# Side-chain swaps in a minibinder against a HIRAN domain-containing protein

The target is a HIRAN domain-containing protein from Microbacteriaceae.

Target sequence: MKLFSFGRSDSDPLPAGDRGSGKLDDYDYELRPKSKRGDTFLGIADSLPHQDELARVHALGEEEITAVIPRRTIEEERTDAPMPVRLFANHRPTDLVGYVPRGLENVVEAALARLTEAGKQPRIPARIVKGKGGLRVQLLMHETRG

Starting binder sequence: ELDAKNAKSMSAFIDGDSLRIDIDKYELTIKVKADSVVAVRDKDGNRVVEFTRDGFSKTIIFN

In silico complex, binder last:
């Protein structure tokens, strides 16, 4: 039997495995610009409370900053736990600087998996930019592909 | 830069063996054989894509 249908509660906080049709976390997720030549920047959420830490890191003047985003455990996926973001600068992780935007956790986890499969550290290239409400963090998702 | 919860446009459709979600100038592709797209909506301040696979409802919420 190629497919196997399960009864599954829609209120389950994790995508329940379609135990004959796969789980959402088992699929490939790819985020790309519609423009063939565009870069893929993903802004993290909830950075406003972390402006002092962002300012400290920004003042270091490092050009190659990365984001440390621990992959969720199975239980964290089941409960749809947020994914905290720290930066890696001056050879150490920073305090919390924000969160992966909700709904895009699987996109970020796919990027971390690609880095690991390529034999690289599971840290996503990032940059701090000035925005309207203060400093912001962008993940350079295009740099995780290749 | 993608800002999905504040997107000005969002649509979803089935493209062969994939579900495609267009969000402003970005496309999110999920390699899943979805049966149908049930809804793309703005509900309670959230952007929501709902689709079915093998009769099960699955939902992605951007908030």
């Amino acid at each position: 039997m190629k497919l196997f249908s399960f009864g599954r509660s829609d209120s389950d906080p994790l995508p329940a495995g379609d135990r004959g049709s796969g789980k959402l976390d088992d699929y490939d997720y790819e985020l790309r610009p519609k423009s063939k030549r565009g870069d893929t920047f993903l802004g993290i959420a909830d950075s406003l409370p972390h402006q002092d830490e962002l300012a400290r890191v920004h003042a270091l003047g490092e050009e190659e900053i990365t984001a440390v985003i621990p992959r969720r455990t199975i239980e964290e996926e089941r409960t749809d736990a947020p994914m905290p973001v720290r930066l890696f600068a001056n050879h150490r992780p920073t305090d919390l600087v924000g969160y992966v935007p909700r709904g895009l956790e699987n996109v970020v986890e796919a990027a971390l998996a690609r880095l690991t499969e390529a034999g690289k550290q599971p840290r996503i290239p990032a940059r701090i930019v000035k925005g309207k409400g203060g400093l912001r963090v962008q993940l350079l998702m295009h740099e995780t592909r290749g | 830069e993608l800002d999905a919860k504040n997107a000005k446009s969002m649509s979803a459709f089935i493209d062969g063996d994939s579900l495609r979600i267009d969000i402003d100038k970005y496309e999110l592709t999920i390699k899943v054989k979805a049966d149908s797209v049930v809804a793309v909506r703005d509900k309670d301040g959230n952007r929501v894509v709902e689709f079915t696979r093998d009769g099960f409802s699955k939902t992605i919420i951007f908030n």

All structures and changes in binding described here are computed predictions, not laboratory measurements.

## Trial 1: Leu2Arg

Leu2Arg gives a far poorer predicted binder than the starting design, which remains the current lead. Binder Leu2, in the N-terminal loop, rests against target Leu31, Leu42 and Leu104 and shares a backbone hydrogen bond with target Phe41. With arginine there, the binder cannot be placed reliably, probably because this greasy patch offers nothing to offset a charge.

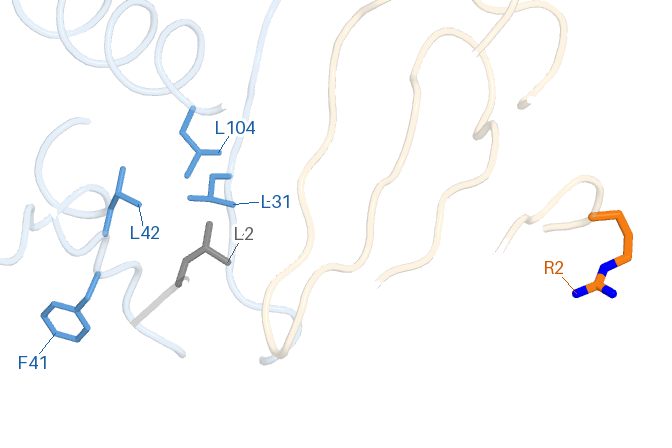
Leu2Arg overlaid on the earlier pose, with the old side chain gray, the new one orange, and target Leu31, Phe41, Leu42 and Leu104 blue. In every panel, a dashed line is a polar contact in that particular model; the text goes by what most predictions agree on, which may be fewer bonds.

## Trial 2: Phe56Trp

With Phe56Trp, the design is a poorer predicted binder, and the swap is dropped. Binder Phe56, on the last strand, only grazes target Asp18, and tryptophan finds no lasting partner. The pose shifts: binder Glu27 gains a salt bridge to target Arg32 and hydrogen bonds to Ser35, while binder Glu1 loses touch with target Phe41 and Gly43 and its salt bridge to Arg136. The larger ring seems to disturb the fit without adding packing.

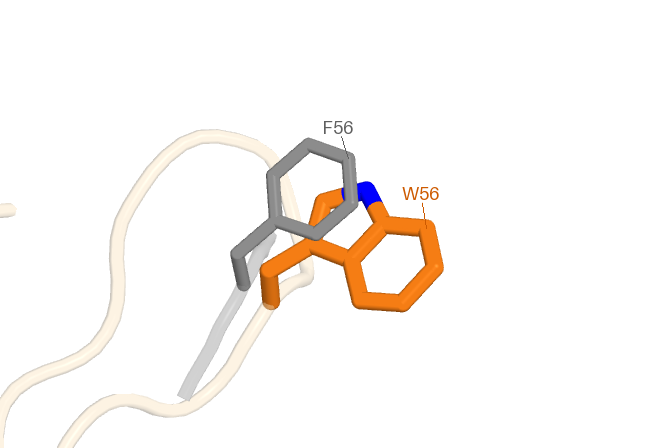
Phe56Trp with the old binder overlaid on the new pose and no target residue near enough to draw.

## Trial 3: Phe51Ile + Phe56Tyr

Phe51Ile + Phe56Tyr yields a better predicted binder and becomes the current lead. Binder Ile51 keeps the contact that phenylalanine made with target Leu24, and Tyr56 now lies against target Gly22. Binder Glu1 and Ile61 gain hydrogen bonds to the backbones of target Gly43 and Gly103, respectively, while binder Asn63 slips off target Arg102. Tyrosine's polar tip may suit this target loop, but neither swap can be credited alone.

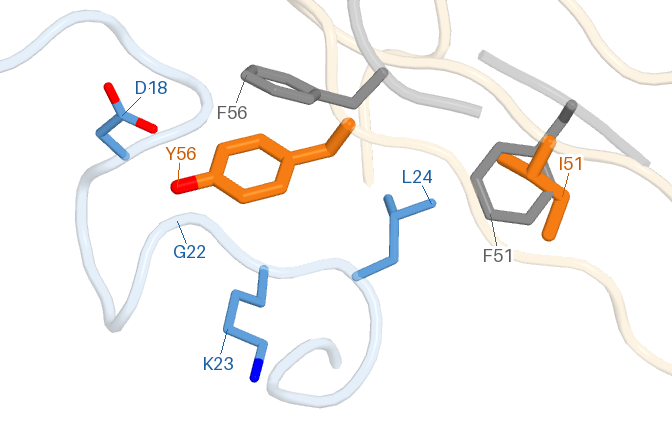
Phe51Ile + Phe56Tyr with the old binder overlaid on the new pose, near target Asp18, Gly22, Lys23 and Leu24.

## Trial 4: Leu2Phe

Leu2Phe makes a better predicted binder and is carried forward in the current lead. Binder Phe2 keeps target Leu31, Leu104 and the backbone bond to Phe41, though not Leu42. Binder Tyr26 gains contact with target Arg32, whereas binder Glu1 gives up its packing against target Phe41 and Gly43 and its hydrogen bond to Gln138. The flat ring may cover the hydrophobic patch well enough to outweigh these losses.

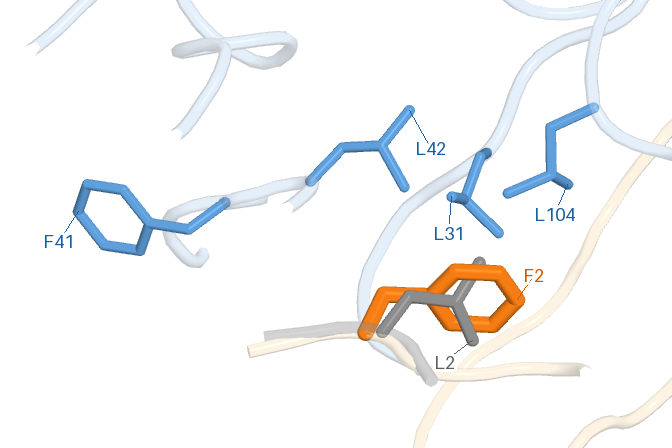
Leu2Phe beside target Leu31, Phe41, Leu42 and Leu104.

## Trial 5: Asp22Lys + Arg53Tyr

A far poorer predicted binder results from Asp22Lys + Arg53Tyr, and the current lead stands. Binder Asp22 forms a salt bridge with target Lys34, while binder Arg53 just brushes target Asp12 and Tyr27. The variant has no dependable pose. Turning an attractive charge pair into a repulsive one is a plausible cause, although the swaps are not separated.

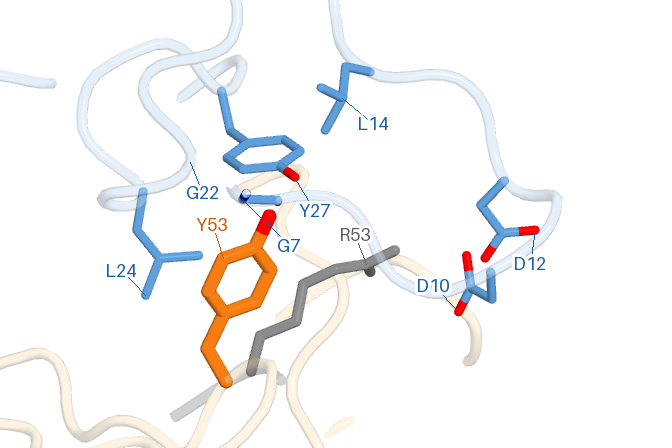
Arg53Tyr overlaid on the earlier pose, near target Asp10, Asp12, Leu24 and Tyr27.

## Trial 6: Lys58Ala + Ile60Leu

Lys58Ala + Ile60Leu is a much poorer predicted binder than the current lead. Binder Lys58 lies along target Leu24, pairs its charge with Asp25 and hydrogen-bonds to Asn106; binder Ile60 sits against target Gly103. The variant's placement is uncertain. Alanine has neither lysine's reach nor its charge, which may explain the loss, but the altered branching at position 60 could contribute.

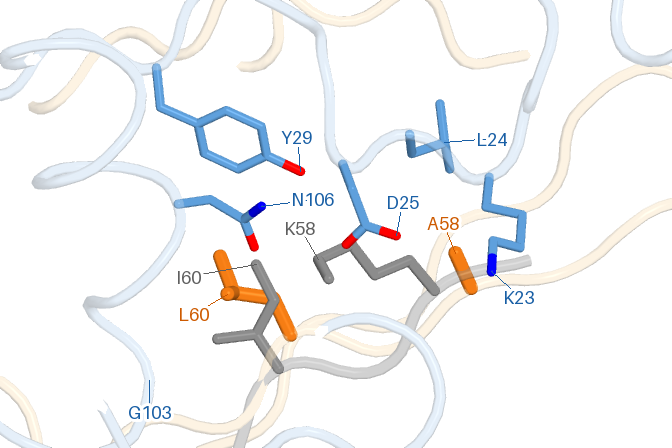
Lys58Ala + Ile60Leu overlaid on the earlier pose, near target Leu24, Asp25, Gly103 and Asn106.

## Trial 7: Phe2Leu + Ile30Ala

Phe2Leu + Ile30Ala produces a poorer predicted binder and is not kept. Binder Leu2 recovers target Leu42, and Glu1 regains the contacts lost in trial 4. Binder Ala30 touches target Tyr27 as well as Tyr29, which isoleucine already reached. However, the pose shifts, separating binder Tyr26 from target Arg32 and binder Leu28 from target Glu30, and breaking the backbone bond between binder Lys31 and target Asp28. Trial 4 suggests that the reversion is costly, leaving alanine's share unclear.

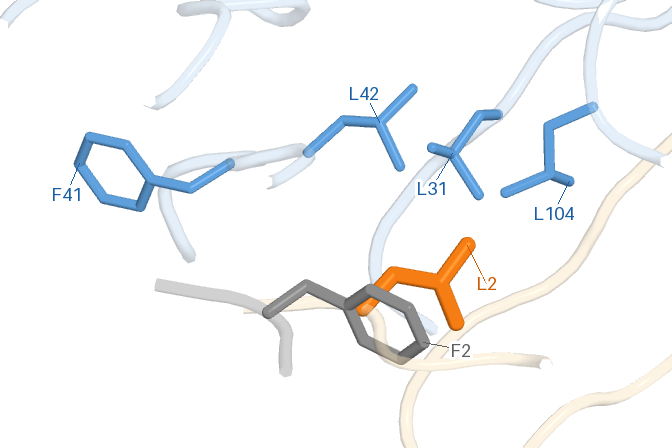
Phe2Leu beside target Leu31, Phe41, Leu42 and Leu104.

## Trial 8: Ile30Tyr + Arg53His

After Ile30Tyr + Arg53His, the design is a far poorer predicted binder. In the current lead, binder Ile30 leans on target Tyr29 and binder Arg53 skims target Asp12 and Tyr27. No trustworthy pose emerges for the variant. Tyrosine may crowd the interface, or arginine's charge may matter near the acidic target loop; the pair cannot distinguish these explanations.

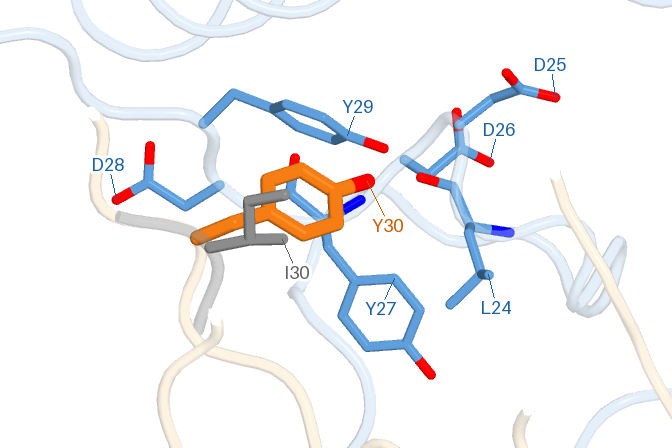
Ile30Tyr overlaid on the earlier pose, near target Tyr27, Asp28 and Tyr29.

## Trial 9: Lys33Leu

Lys33Leu leaves a much poorer predicted binder. Neither side chain at this binder loop position holds a lasting contact with the target, yet the pose moves. Binder Ile30 gains target Tyr27, while binder Tyr26 loses target Arg32 and binder Leu28 loses target Glu30 and Val107. The effect appears to be indirect.

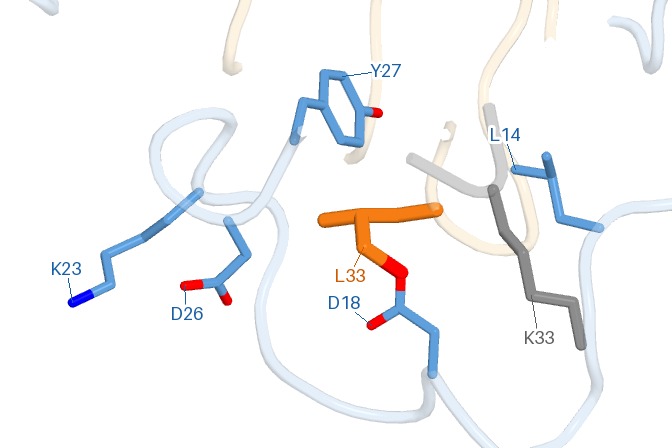
Lys33Leu with the old binder overlaid on the new pose, near target Asp18, Lys23, Asp26 and Tyr27.

## Trial 10: Lys33His

Lys33His is also a far poorer predicted binder than the current lead, and its pose is unresolved. Binder Lys33 has no stable target partner, so the contacts do not explain this. Leucine and histidine both lack a full positive charge, which might act at a distance on the target's aspartate-rich loop.

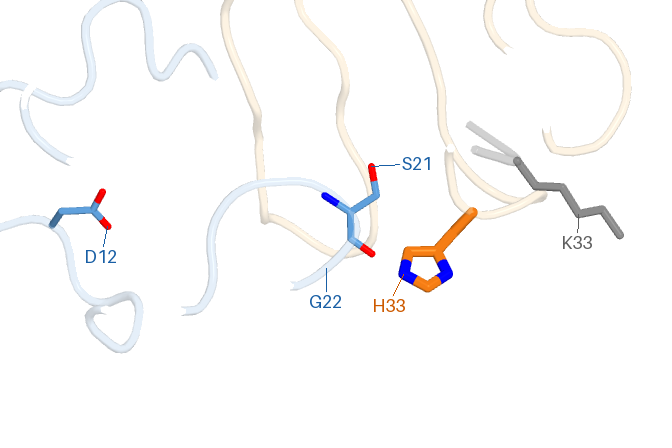
Lys33His near target Asp12, Ser21 and Gly22.

## Trial 11: Glu1Asn

The Glu1Asn variant is a much poorer predicted binder. In the current lead, binder Glu1 hydrogen-bonds to the backbone of target Gly43; with asparagine, the complex has no well-defined arrangement. The shorter, neutral side chain may be unable to secure the N terminus in the same way.

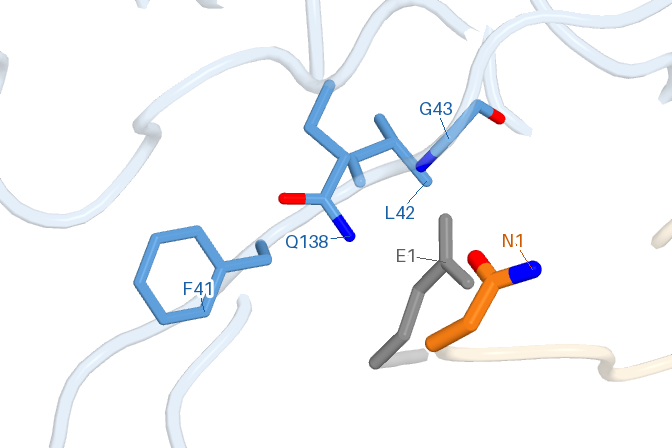
Glu1Asn overlaid on the earlier pose, near target Phe41, Leu42, Gly43 and Gln138.

## Trial 12: Tyr56Ile

Tyr56Ile gives a poorer predicted binder, so tyrosine stays. In the current lead, binder Tyr56 lies across target Gly22 and Lys23. Isoleucine makes no persistent contact, and the salt bridge between binder Asp22 and target Lys34 also disappears. Since tryptophan likewise found no partner, this loop seems to favor tyrosine's particular shape and polarity over hydrophobic bulk.

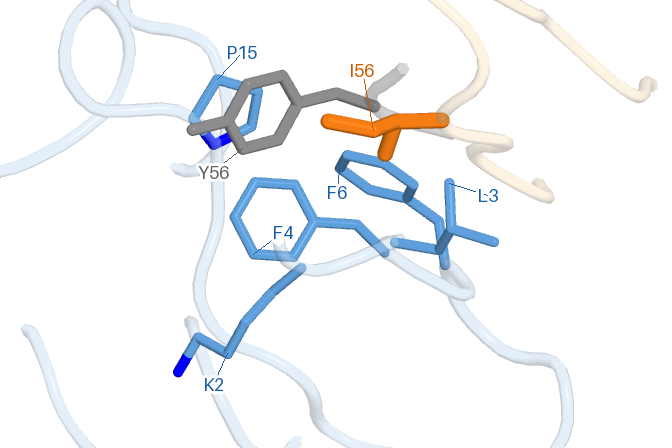
Tyr56Ile with the old binder overlaid on the new pose, near target Leu3, Phe4, Phe6 and Pro15.

## Trial 13: Phe2Trp + Asp54Glu

Phe2Trp + Asp54Glu makes the design a far poorer predicted binder, with no reliable placement. Binder Phe2 had covered target Leu31 and Leu104, and binder Asp54 had sat near the like-charged target Asp10. Tryptophan may be too large for the patch, and glutamate preserves the unfavorable charge. Either swap could be responsible.

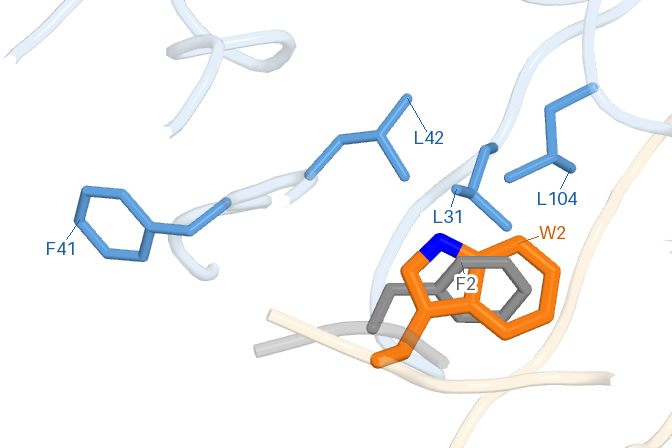
Phe2Trp overlaid on the earlier pose, near target Leu31, Phe41, Leu42 and Leu104.

## Trial 14: Tyr26Asn + Lys33Asn

A much poorer predicted binder comes from Tyr26Asn + Lys33Asn, and its position on the target is unsettled. Binder Tyr26 presses its ring against target Arg32 and Pro33, a surface that asparagine is probably too small to cover. However, replacing binder Lys33 was already costly in trials 9 and 10, so the loss cannot be assigned to position 26.

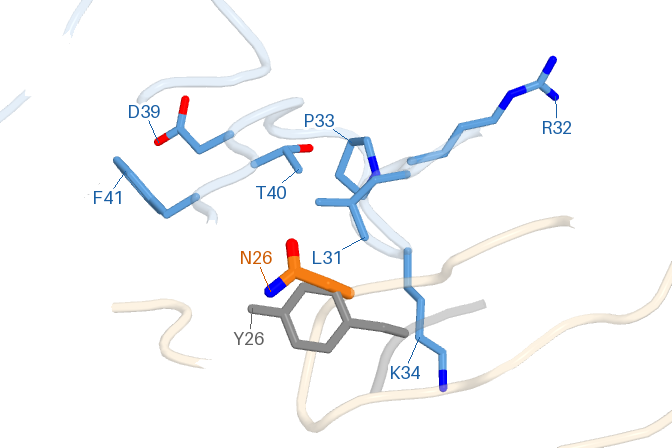
Tyr26Asn near target Arg32, Pro33, Lys34 and Thr40.

## Trial 15: Lys25Glu + Asn63Trp

Lys25Glu + Asn63Trp is a far poorer predicted binder than the current lead. Binder Glu25 retains the backbone hydrogen bond that lysine made with target Lys34, and binder Trp63 settles against target Arg102, which asparagine only grazed. These contacts do not account for the decline.

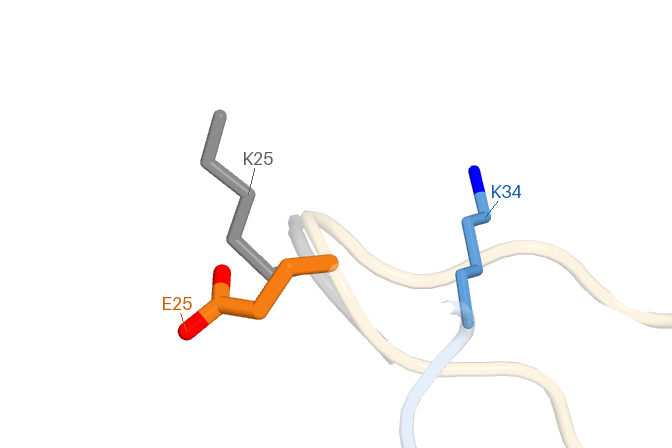
Lys25Glu beside target Lys34.

## Trial 16: Ile30Met

With Ile30Met alone, the design becomes a much poorer predicted binder. Binder Ile30 meets target Tyr29 near the end of the paired strands, whereas the methionine variant cannot be positioned with confidence. Isoleucine's branched side chain favors strand geometry and may hold this segment more firmly than methionine, or the alanine and tyrosine tried earlier.

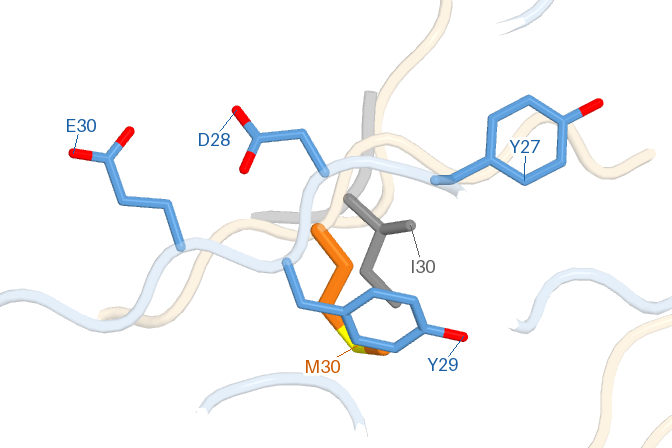
Ile30Met overlaid on the earlier pose, near target Tyr27, Asp28, Tyr29 and Glu30.

## Trial 17: Tyr26Asp

Tyr26Asp yields a far poorer predicted binder, lacking any dependable pose. The swap removes the binder's ring from target Arg32 and Pro33, this time with no accompanying change. Although aspartate could in principle pair with the arginine, the site appears to need a broad packing surface, which asparagine also lacks.

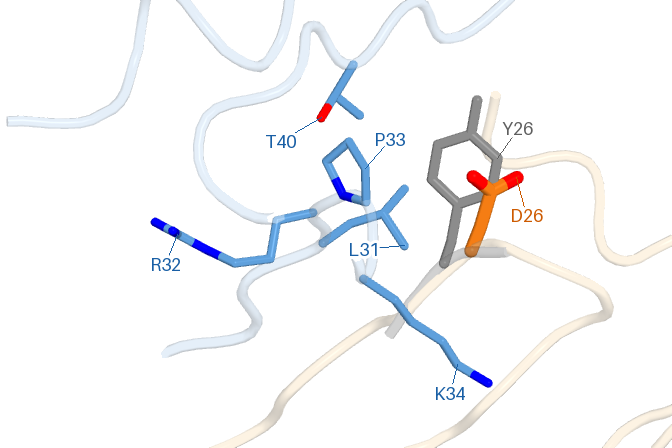
Tyr26Asp overlaid on the earlier pose, near target Arg32, Pro33, Lys34 and Thr40.

## Trial 18: Leu28Ser

Leu28Ser results in a much poorer predicted binder. Binder Leu28 nestles among target Tyr29, Glu30 and Leu31 and reaches Val107 on a neighboring helix. With serine, no clear binding mode remains, presumably because a small polar group leaves this largely hydrophobic site unfilled.

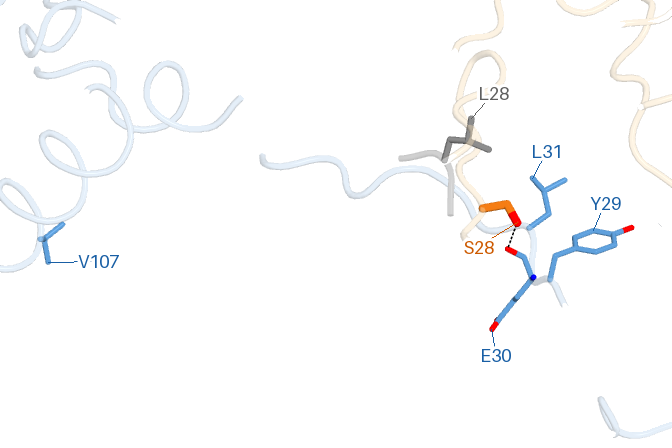
Leu28Ser among target Tyr29, Glu30, Leu31 and Val107.

## Final design and target preferences

The best design is that of trial 4, carrying Leu2Phe + Phe51Ile + Phe56Tyr. It is a far better predicted binder than the starting design, and its interface is modelled with confidence.

Final binder sequence: EFDAKNAKSMSAFIDGDSLRIDIDKYELTIKVKADSVVAVRDKDGNRVVEITRDGYSKTIIFN

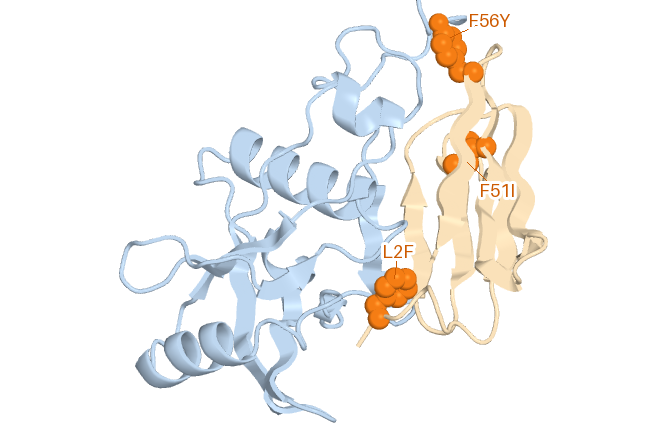
The final complex, with the target pale blue, the binder pale orange and the side chains that differ from the start as orange spheres.

The predictions favor a binder that pairs a strand with the target, through backbone hydrogen bonds from binder Lys25, Glu27, Thr29 and Lys31 to target Lys34, Arg32, Glu30 and Asp28, respectively. Along this strand, they favor an aromatic ring at position 26 against target Arg32 and Pro33, leucine at 28 against target Leu31 and Val107, and isoleucine at 30 against target Tyr29.

On the flanks, the preferred binder residues are phenylalanine at position 2 for target Leu31 and Leu104, glutamate at 1 for the target Gly43 backbone, and tyrosine at 56 for target Gly22 and Lys23. Binder Ile51 covers target Leu24, and binder Ile60 and Phe62 cover target Gly103, though none is tested alone. The salt bridges from binder Asp22 to target Lys34 and from binder Lys58 to target Asp25 also look worth keeping, on the evidence of paired swaps.

The predictions disfavor arginine at binder position 2, small polar residues at 26 or 28, methionine at 30, and tryptophan or isoleucine at 56. They also argue against replacing binder Lys33, even though it makes no lasting contact with the target.